# Substitutions in a minibinder against the Pediococcus head-tail connector protein

The target is the head-tail connector protein from Pediococcus, or possibly one domain of it.

Target sequence: MVTVEDMQDYMAVDADTDKAVIQNLIDSAGVTIASMVSSTLSVDILSTQPLFNTAVRTLVDFWYFNRGNNGGTREYPAGFSEMINRIYALNSLTESGDENAN

Starting binder sequence: SEEFPRLAFIASNLREMEDVDVAGPVLELFRAFVEEYAEKVRSSGPSEEELRNVEEAERLLAEAERHYRELAARAAS

Co-folded model of the target and the binder:
């Protein structure tokens, strides 16, 4: 699970910098990415997956450093679509109940 | 390729969203993904099937944008 402290370390900002803002971005990123990769799995369950957590960090980093920039729809993380596609593929097998082999 | 089915999945989720604060960020990313997909396919000498997939993705984006506008209008009232 991505925490404010983890994001501050990742972004190289001080421990007391923008705690509430960063927490809100983490929460929003989690819900946003979950909505794109799974119809059934919660953020809590998805947060056990390293690739999901990487996607959350990537999106929070992007939002945090671009929060004042409205320069168009092309200002999104490079390679983020591929990362979402990969998370979707991994979780499609889980949602199908691959262990049940029905 | 596999990219179109994932775009269609996101569109289906957007269709069911009722929370503007969740739907807004998802729509913005979906728009960017569709635009990137369309540019990539169209610039690569695409087959007829690839063009149909792009056109369908663009239709799904337009539908999601209409849904979001309706949702946002209800939230503002």
């Amino acid at each position: 699970m991505v925490t404010v402290e983890d994001m501050q370390d990742y972004m190289a900002v001080d421990a007391d910098t923008d705690k509430a803002v960063i927490q809100n971005l983490i929460d929003s990123a989690g819900v946003t990415i979950a909505s794109m990769v799974s119809s059934t799995l919660s953020v809590d369950i998805l947060s056990t997956q390293p690739l999901f957590n990487t996607a959350v960090r990537t999106l929070v980093d992007f939002w945090y450093f671009n929060r004042g920039n409205n320069g168009g729809t092309r200002e999104y993380p490079a390679g983020f679509s591929e990362m979402i596609n990969r998370i979707y593929a991994l979780n499609s097998l889980t949602e199908s109940g691959d262990e049940n082999a029905n | 390729s596999e990219e179109f089915p994932r775009l269609a999945f996101i569109a289906s989720n957007l269709r069911e969203m009722e929370d503007v604060d969740v739907a807004g960020p998802v729509l913005e990313l979906f728009r960017a993904f569709v635009e990137e997909y369309a540019e990539k396919v169209r610039s690569s000498g695409p087959s007829e099937e690839e063009l149909r997939n792009v056109e369908e993705a663009e239709r799904l984006l337009a539908e999601a944008e209409r849904h979001y506008r309706e949702l946002a209008a209800r939230a503002a009232s």

All structures and binding outcomes here are computer predictions, not measurements.

## F33Y/E35R/E39D

What does F33Y/E35R/E39D do in the binder's second helix?

It scores below the starting design. Binder Phe33 sits against target Met36, Phe80, Ser81 and Ile84, while the two replaced glutamates make no lasting contact. Tyrosine's hydroxyl may suit this largely nonpolar patch poorly, but the candidate cannot be placed reliably enough to tell.

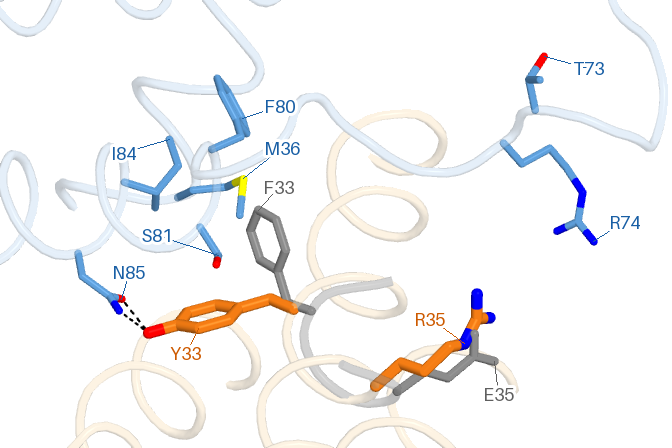
F33Y and E35R near target Met36, Phe80 and Ile84, with old side chains gray, new ones orange and target residues blue. Dashes in these pictures mark polar contacts in a single prediction; the text follows the consensus of the predictions, so the two can differ.

## A23M

How does A23M, a longer side chain in the same helix, fare?

It is predicted to strengthen binding and becomes the best design so far. Neither residue at position 23 holds a contact with the target, so there is no direct explanation. Elsewhere, binder Arg6 gains hydrogen bonds to target Ser81 and Asn85 and packing against Ile84.

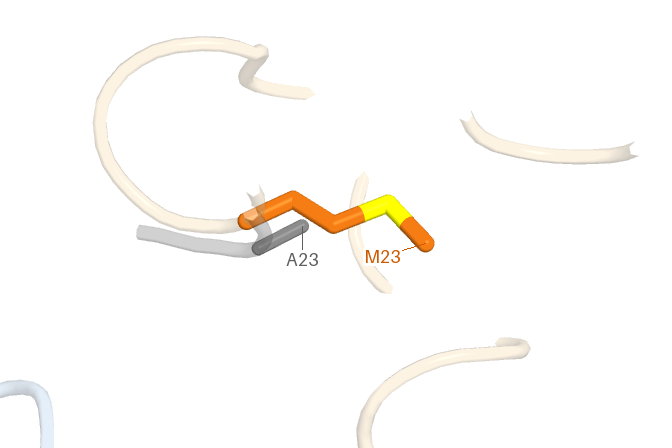
A23M, with no target residue close enough to draw.

## R6N/V22K

What happens with R6N/V22K, spanning the first and second helices?

The candidate scores far above the best design so far, and both substitutions are carried forward. Binder Asn6 gives up arginine's contacts with target Ser81 and Ile84, stays against Asn85 and Tyr88, and hydrogen bonds to the backbones of Met36 and Asn85. A compact side chain may fit better here, though V22K, which removes a faint contact with target Val31, could contribute.

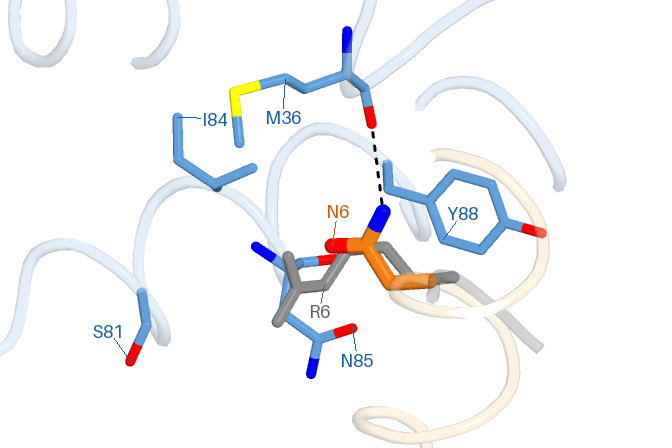
R6N among target Met36, Ser81, Ile84, Asn85 and Tyr88.

## N13E/E28D/E36R

How does the binder respond when N13E/E28D/E36R rearranges its charges?

Predicted binding weakens greatly, and no dependable bound arrangement emerges. Beforehand, binder Asn13 hydrogen bonds to the backbone of target Ser35, binder Glu36 bonds to target Ser81, and binder Glu28 grazes target Tyr76. Removing an amide donor at 13 and reversing the charge at 36 could disrupt those bonds.

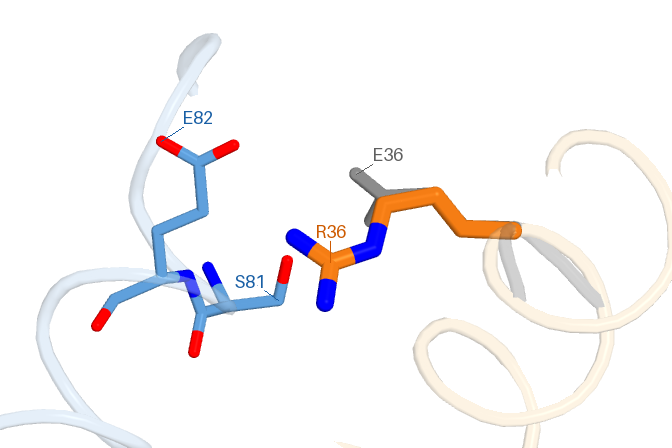
E36R laid onto the earlier design's pose, beside target Ser81 and Glu82.

## E2P/D21N/E28Y

What comes of replacing three acidic residues through E2P/D21N/E28Y?

This candidate scores above the best design so far and takes its place. Binder Tyr28 lies against target Phe62, where glutamate only brushed Tyr76, although binder Leu29 loses its own Tyr76 contact. The aromatic pairing is a plausible but unisolated cause: binder position 2 still just skims target Asn85, and position 21 remains unengaged.

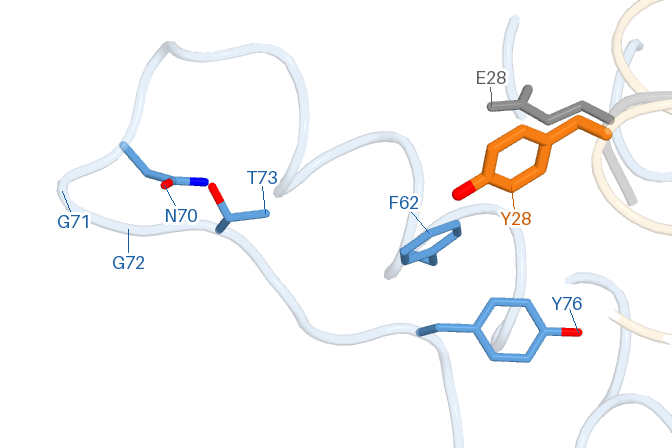
E28Y with target Phe62, Thr73 and Tyr76.

## N6Y

What is the effect of a ring in the first helix, through N6Y?

The substitution is predicted to weaken binding. Binder Tyr6 rests on target Ile84, Asn85 and Tyr88 but lacks asparagine's backbone hydrogen bonds. The ring may be too bulky for this site, and a new contact between binder Phe33 and target Tyr76 does not compensate.

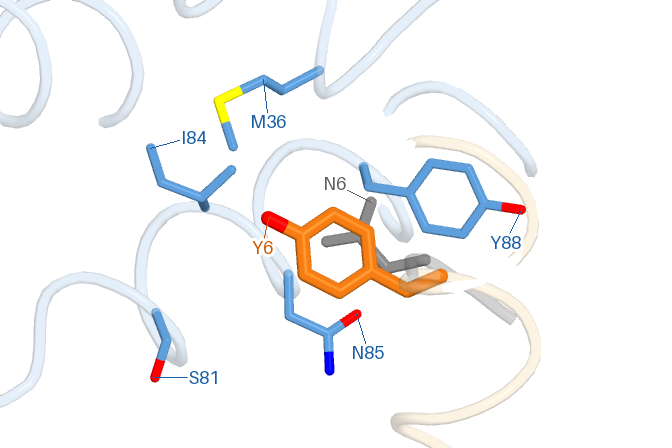
N6Y beside target Met36, Ile84, Asn85 and Tyr88.

## M17N/E36V

Where does M17N/E36V land?

It scores far below the best design so far. Valine at binder position 36 cannot keep glutamate's hydrogen bond to target Ser81, which may account for much of the drop. However, the binder's loop residue 17 also loses a light touch on target Ser35, and binder Tyr28 shifts from target Phe62 to Tyr76.

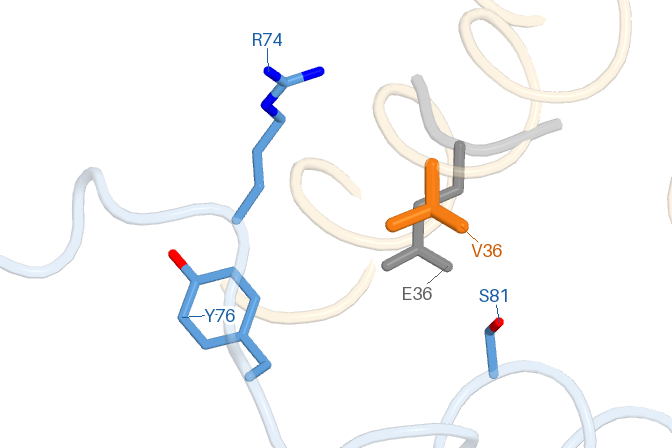
E36V near target Arg74, Tyr76 and Ser81.

## E3G/F9M/N13H

How does the first helix take E3G/F9M/N13H?

Binding is predicted to weaken sharply. Binder Met9 keeps phenylalanine's contacts with target Met36 through Ser39 and Tyr88, and binder His13 still bonds to the target's Ser35 backbone. The losses appear elsewhere: binder Asn6 lets go of target Asn85, and binder Tyr28 trades target Phe62 for Glu75. Flexible Gly3 might also loosen the binder's helix.

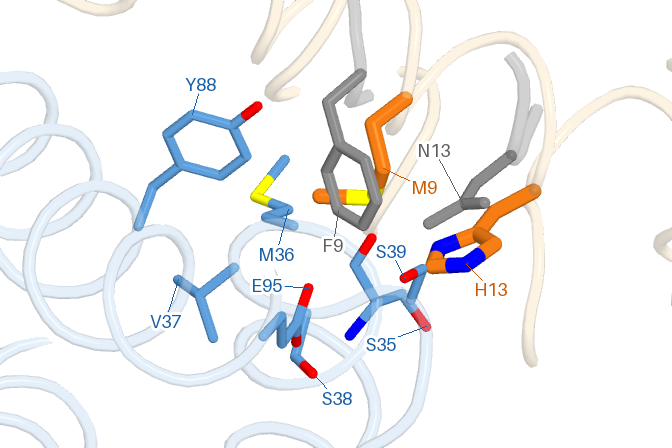
F9M and N13H along target Ser35 through Ser39 and Tyr88.

## P2H/I10Y

What follows from P2H/I10Y near the binder's N terminus?

The pair scores below the best design so far. Binder Ile10 contacts only target Met36, whereas tyrosine also reaches Val37, Ile84 and Tyr88 and hydrogen bonds to Asn85. It may crowd its neighbors, since binder Asn6 loses its bonds to the target backbone and binder Phe9 leaves target Met36. Binder His2 makes no stable contact.

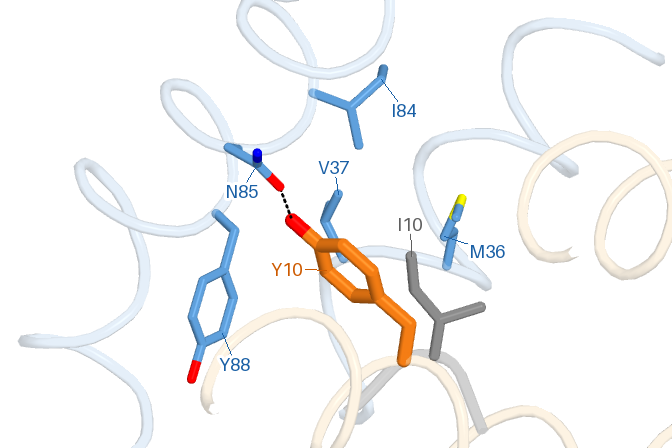
I10Y among target Met36, Val37, Ile84, Asn85 and Tyr88.

## N13H/E36Q

What do the polar exchanges N13H/E36Q bring?

They weaken predicted binding by a wide margin. Binder His13 leans on target Ser35 without the backbone hydrogen bond, and binder Gln36 merely brushes target Ser81 where glutamate bonded to it. Binder Tyr28 also leaves target Phe62. Polarity alone seems insufficient at one or both substituted positions.

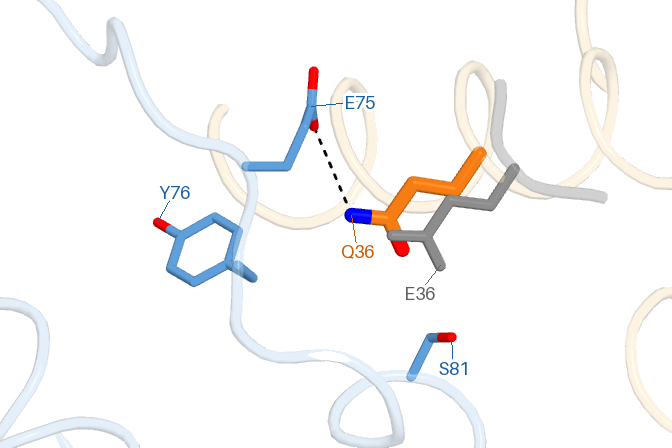
E36Q beside target Glu75, Tyr76 and Ser81.

## P2S/N6L

How does P2S/N6L compare?

It scores about level with the best design so far and is not adopted. Binder Ser2 grazes target Asn85 as proline does, while binder Leu6 nestles against target Ile84, Asn85 and Tyr88 without asparagine's hydrogen bonds. Tyrosine has those same partners yet scores below asparagine, suggesting that modest size matters more here than the bonds.

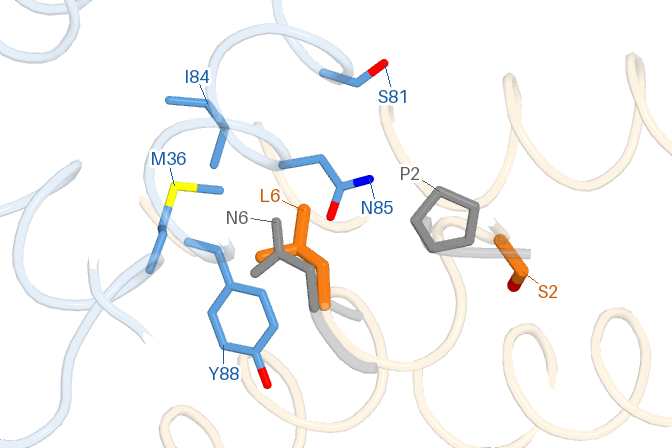
N6L and P2S with target Ile84, Asn85 and Tyr88.

## P2Y/E3S/N13D

What results from P2Y/E3S/N13D?

Predicted binding is much weaker, with no trustworthy placement on the target. Binder Pro2 and Glu3 hardly meet target Asn85, so suspicion falls on N13D, though it is not tested alone. Aspartate resembles asparagine in shape but lacks the amide that could donate a hydrogen bond to the target's Ser35 backbone.

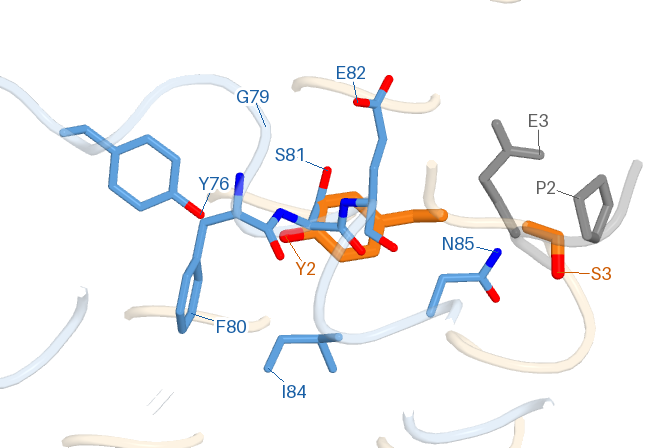
P2Y and E3S laid onto the earlier design's pose, near target Ser81, Glu82 and Asn85.

## P25A/A32V/F33I

What if P25A/A32V/F33I reshapes the second helix's nonpolar face?

Predicted binding is essentially unchanged, and the best design so far stays. Binder positions 25 and 32 keep their respective target partners, Trp63 and Tyr76. Binder Ile33 retains target Ser81 but loses Met36, Phe80 and Ile84. Either those contacts are dispensable or the other substitutions offset their loss.

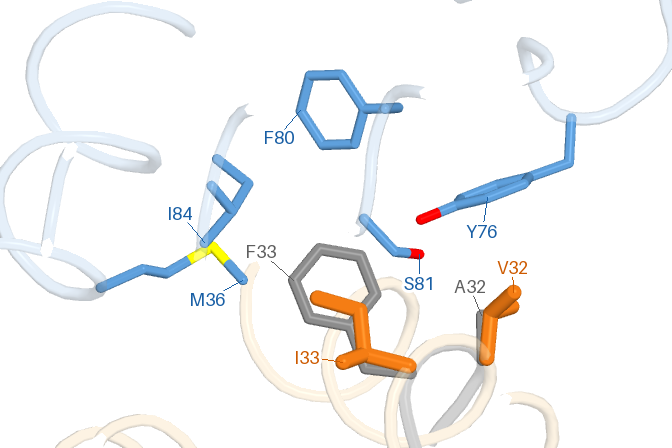
F33I and A32V with target Met36, Tyr76, Phe80, Ser81 and Ile84.

## N13T/V26E

How does N13T/V26E turn out?

It scores far below the best design so far, and its bound position is uncertain. Binder Val26 rests against target Thr32, where glutamate might bury a charge. Threonine at binder position 13 may also be too short to bond to the target's Ser35 backbone.

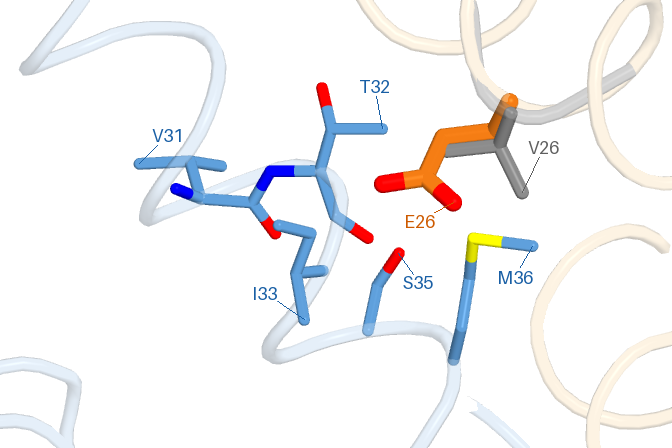
V26E laid onto the earlier design's pose, near target Val31, Thr32 and Ser35.

## P5D/F9H/V26I

What difference does P5D/F9H/V26I make?

A large weakening of binding is predicted. Binder His9 gains a hydrogen bond to the target's Ser35 backbone but loses Val37, and binder Asn6 loses its bond to target Asn85. Binder positions 5 and 26 keep their contacts, hinting that the more polar ring at 9 is the liability.

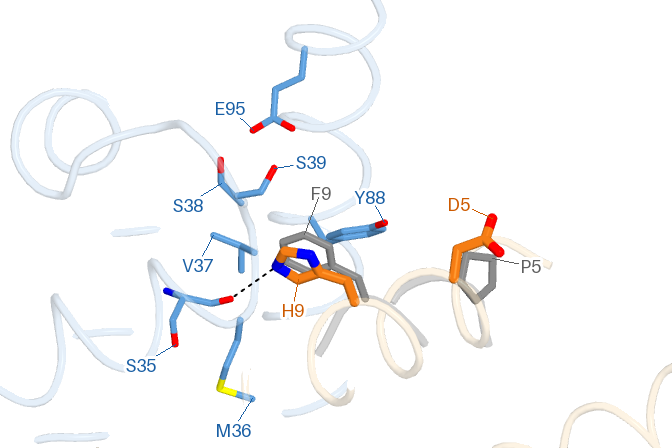
F9H and P5D near target Ser35, Val37 and Tyr88.

## F33P

What does F33P do on its own?

It scores far below the best design so far. Binder Pro33 keeps target Ser81 and loses Met36, Phe80 and Ile84. The isoleucine candidate sheds the same contacts without a net penalty, so the likelier cause is proline distorting the helix, since it lacks a backbone amide hydrogen.

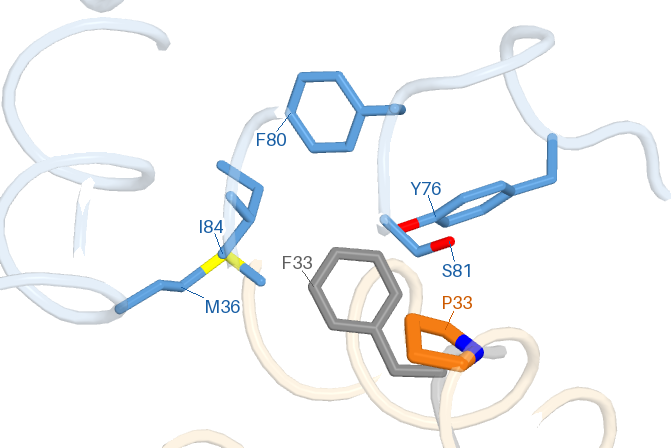
F33P beside target Met36, Phe80, Ser81 and Ile84.

## What the target wants from a binder

The best design overall carries E2P/R6N/D21N/V22K/A23M/E28Y. It scores far above the start, and its interface is predicted with confidence.

Final sequence: SPEFPNLAFIASNLREMEDVNKMGPVLYLFRAFVEEYAEKVRSSGPSEEELRNVEEAERLLAEAERHYRELAARAAS

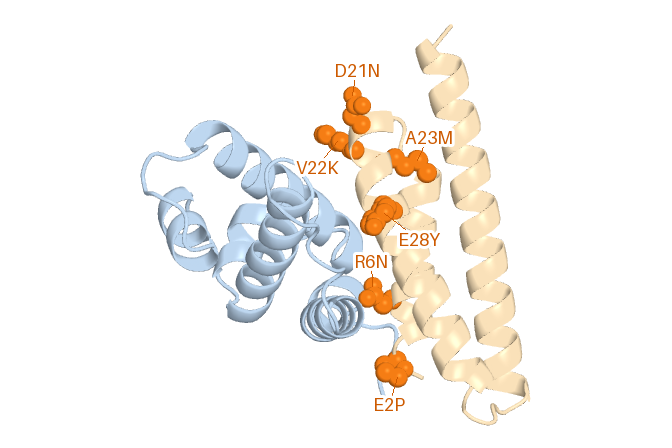
The final complex, with the target pale blue, the binder pale orange and side chains that differ from the start as orange spheres.

On the binder's first helix, the predictions favor compact asparagine or leucine at position 6 against target Asn85 and Tyr88, phenylalanine at 9 across target Met36 through Ser39, and isoleucine at 10 on target Met36. They also favor asparagine at 13, bonded to the target's Ser35 backbone.

On the second helix, they favor a nonpolar face, with binder Pro25, Val26 and Ala32 meeting target Trp63, Thr32 and Tyr76 respectively, and binder Leu29 and Phe33 covering target Met36 and Phe80. Some nonpolar reshaping is tolerated. Alongside, binder Tyr28 offers a ring to target Phe62, and binder Glu36 a hydrogen bond acceptor to target Ser81.

The predictions disfavor tyrosine at binder position 6 and proline at 33. With less certainty, because these substitutions come in combinations, they also argue against replacing binder Asn13, Glu36 or Phe9, enlarging position 10, adding a hydroxyl at 33, or placing a charge at 26.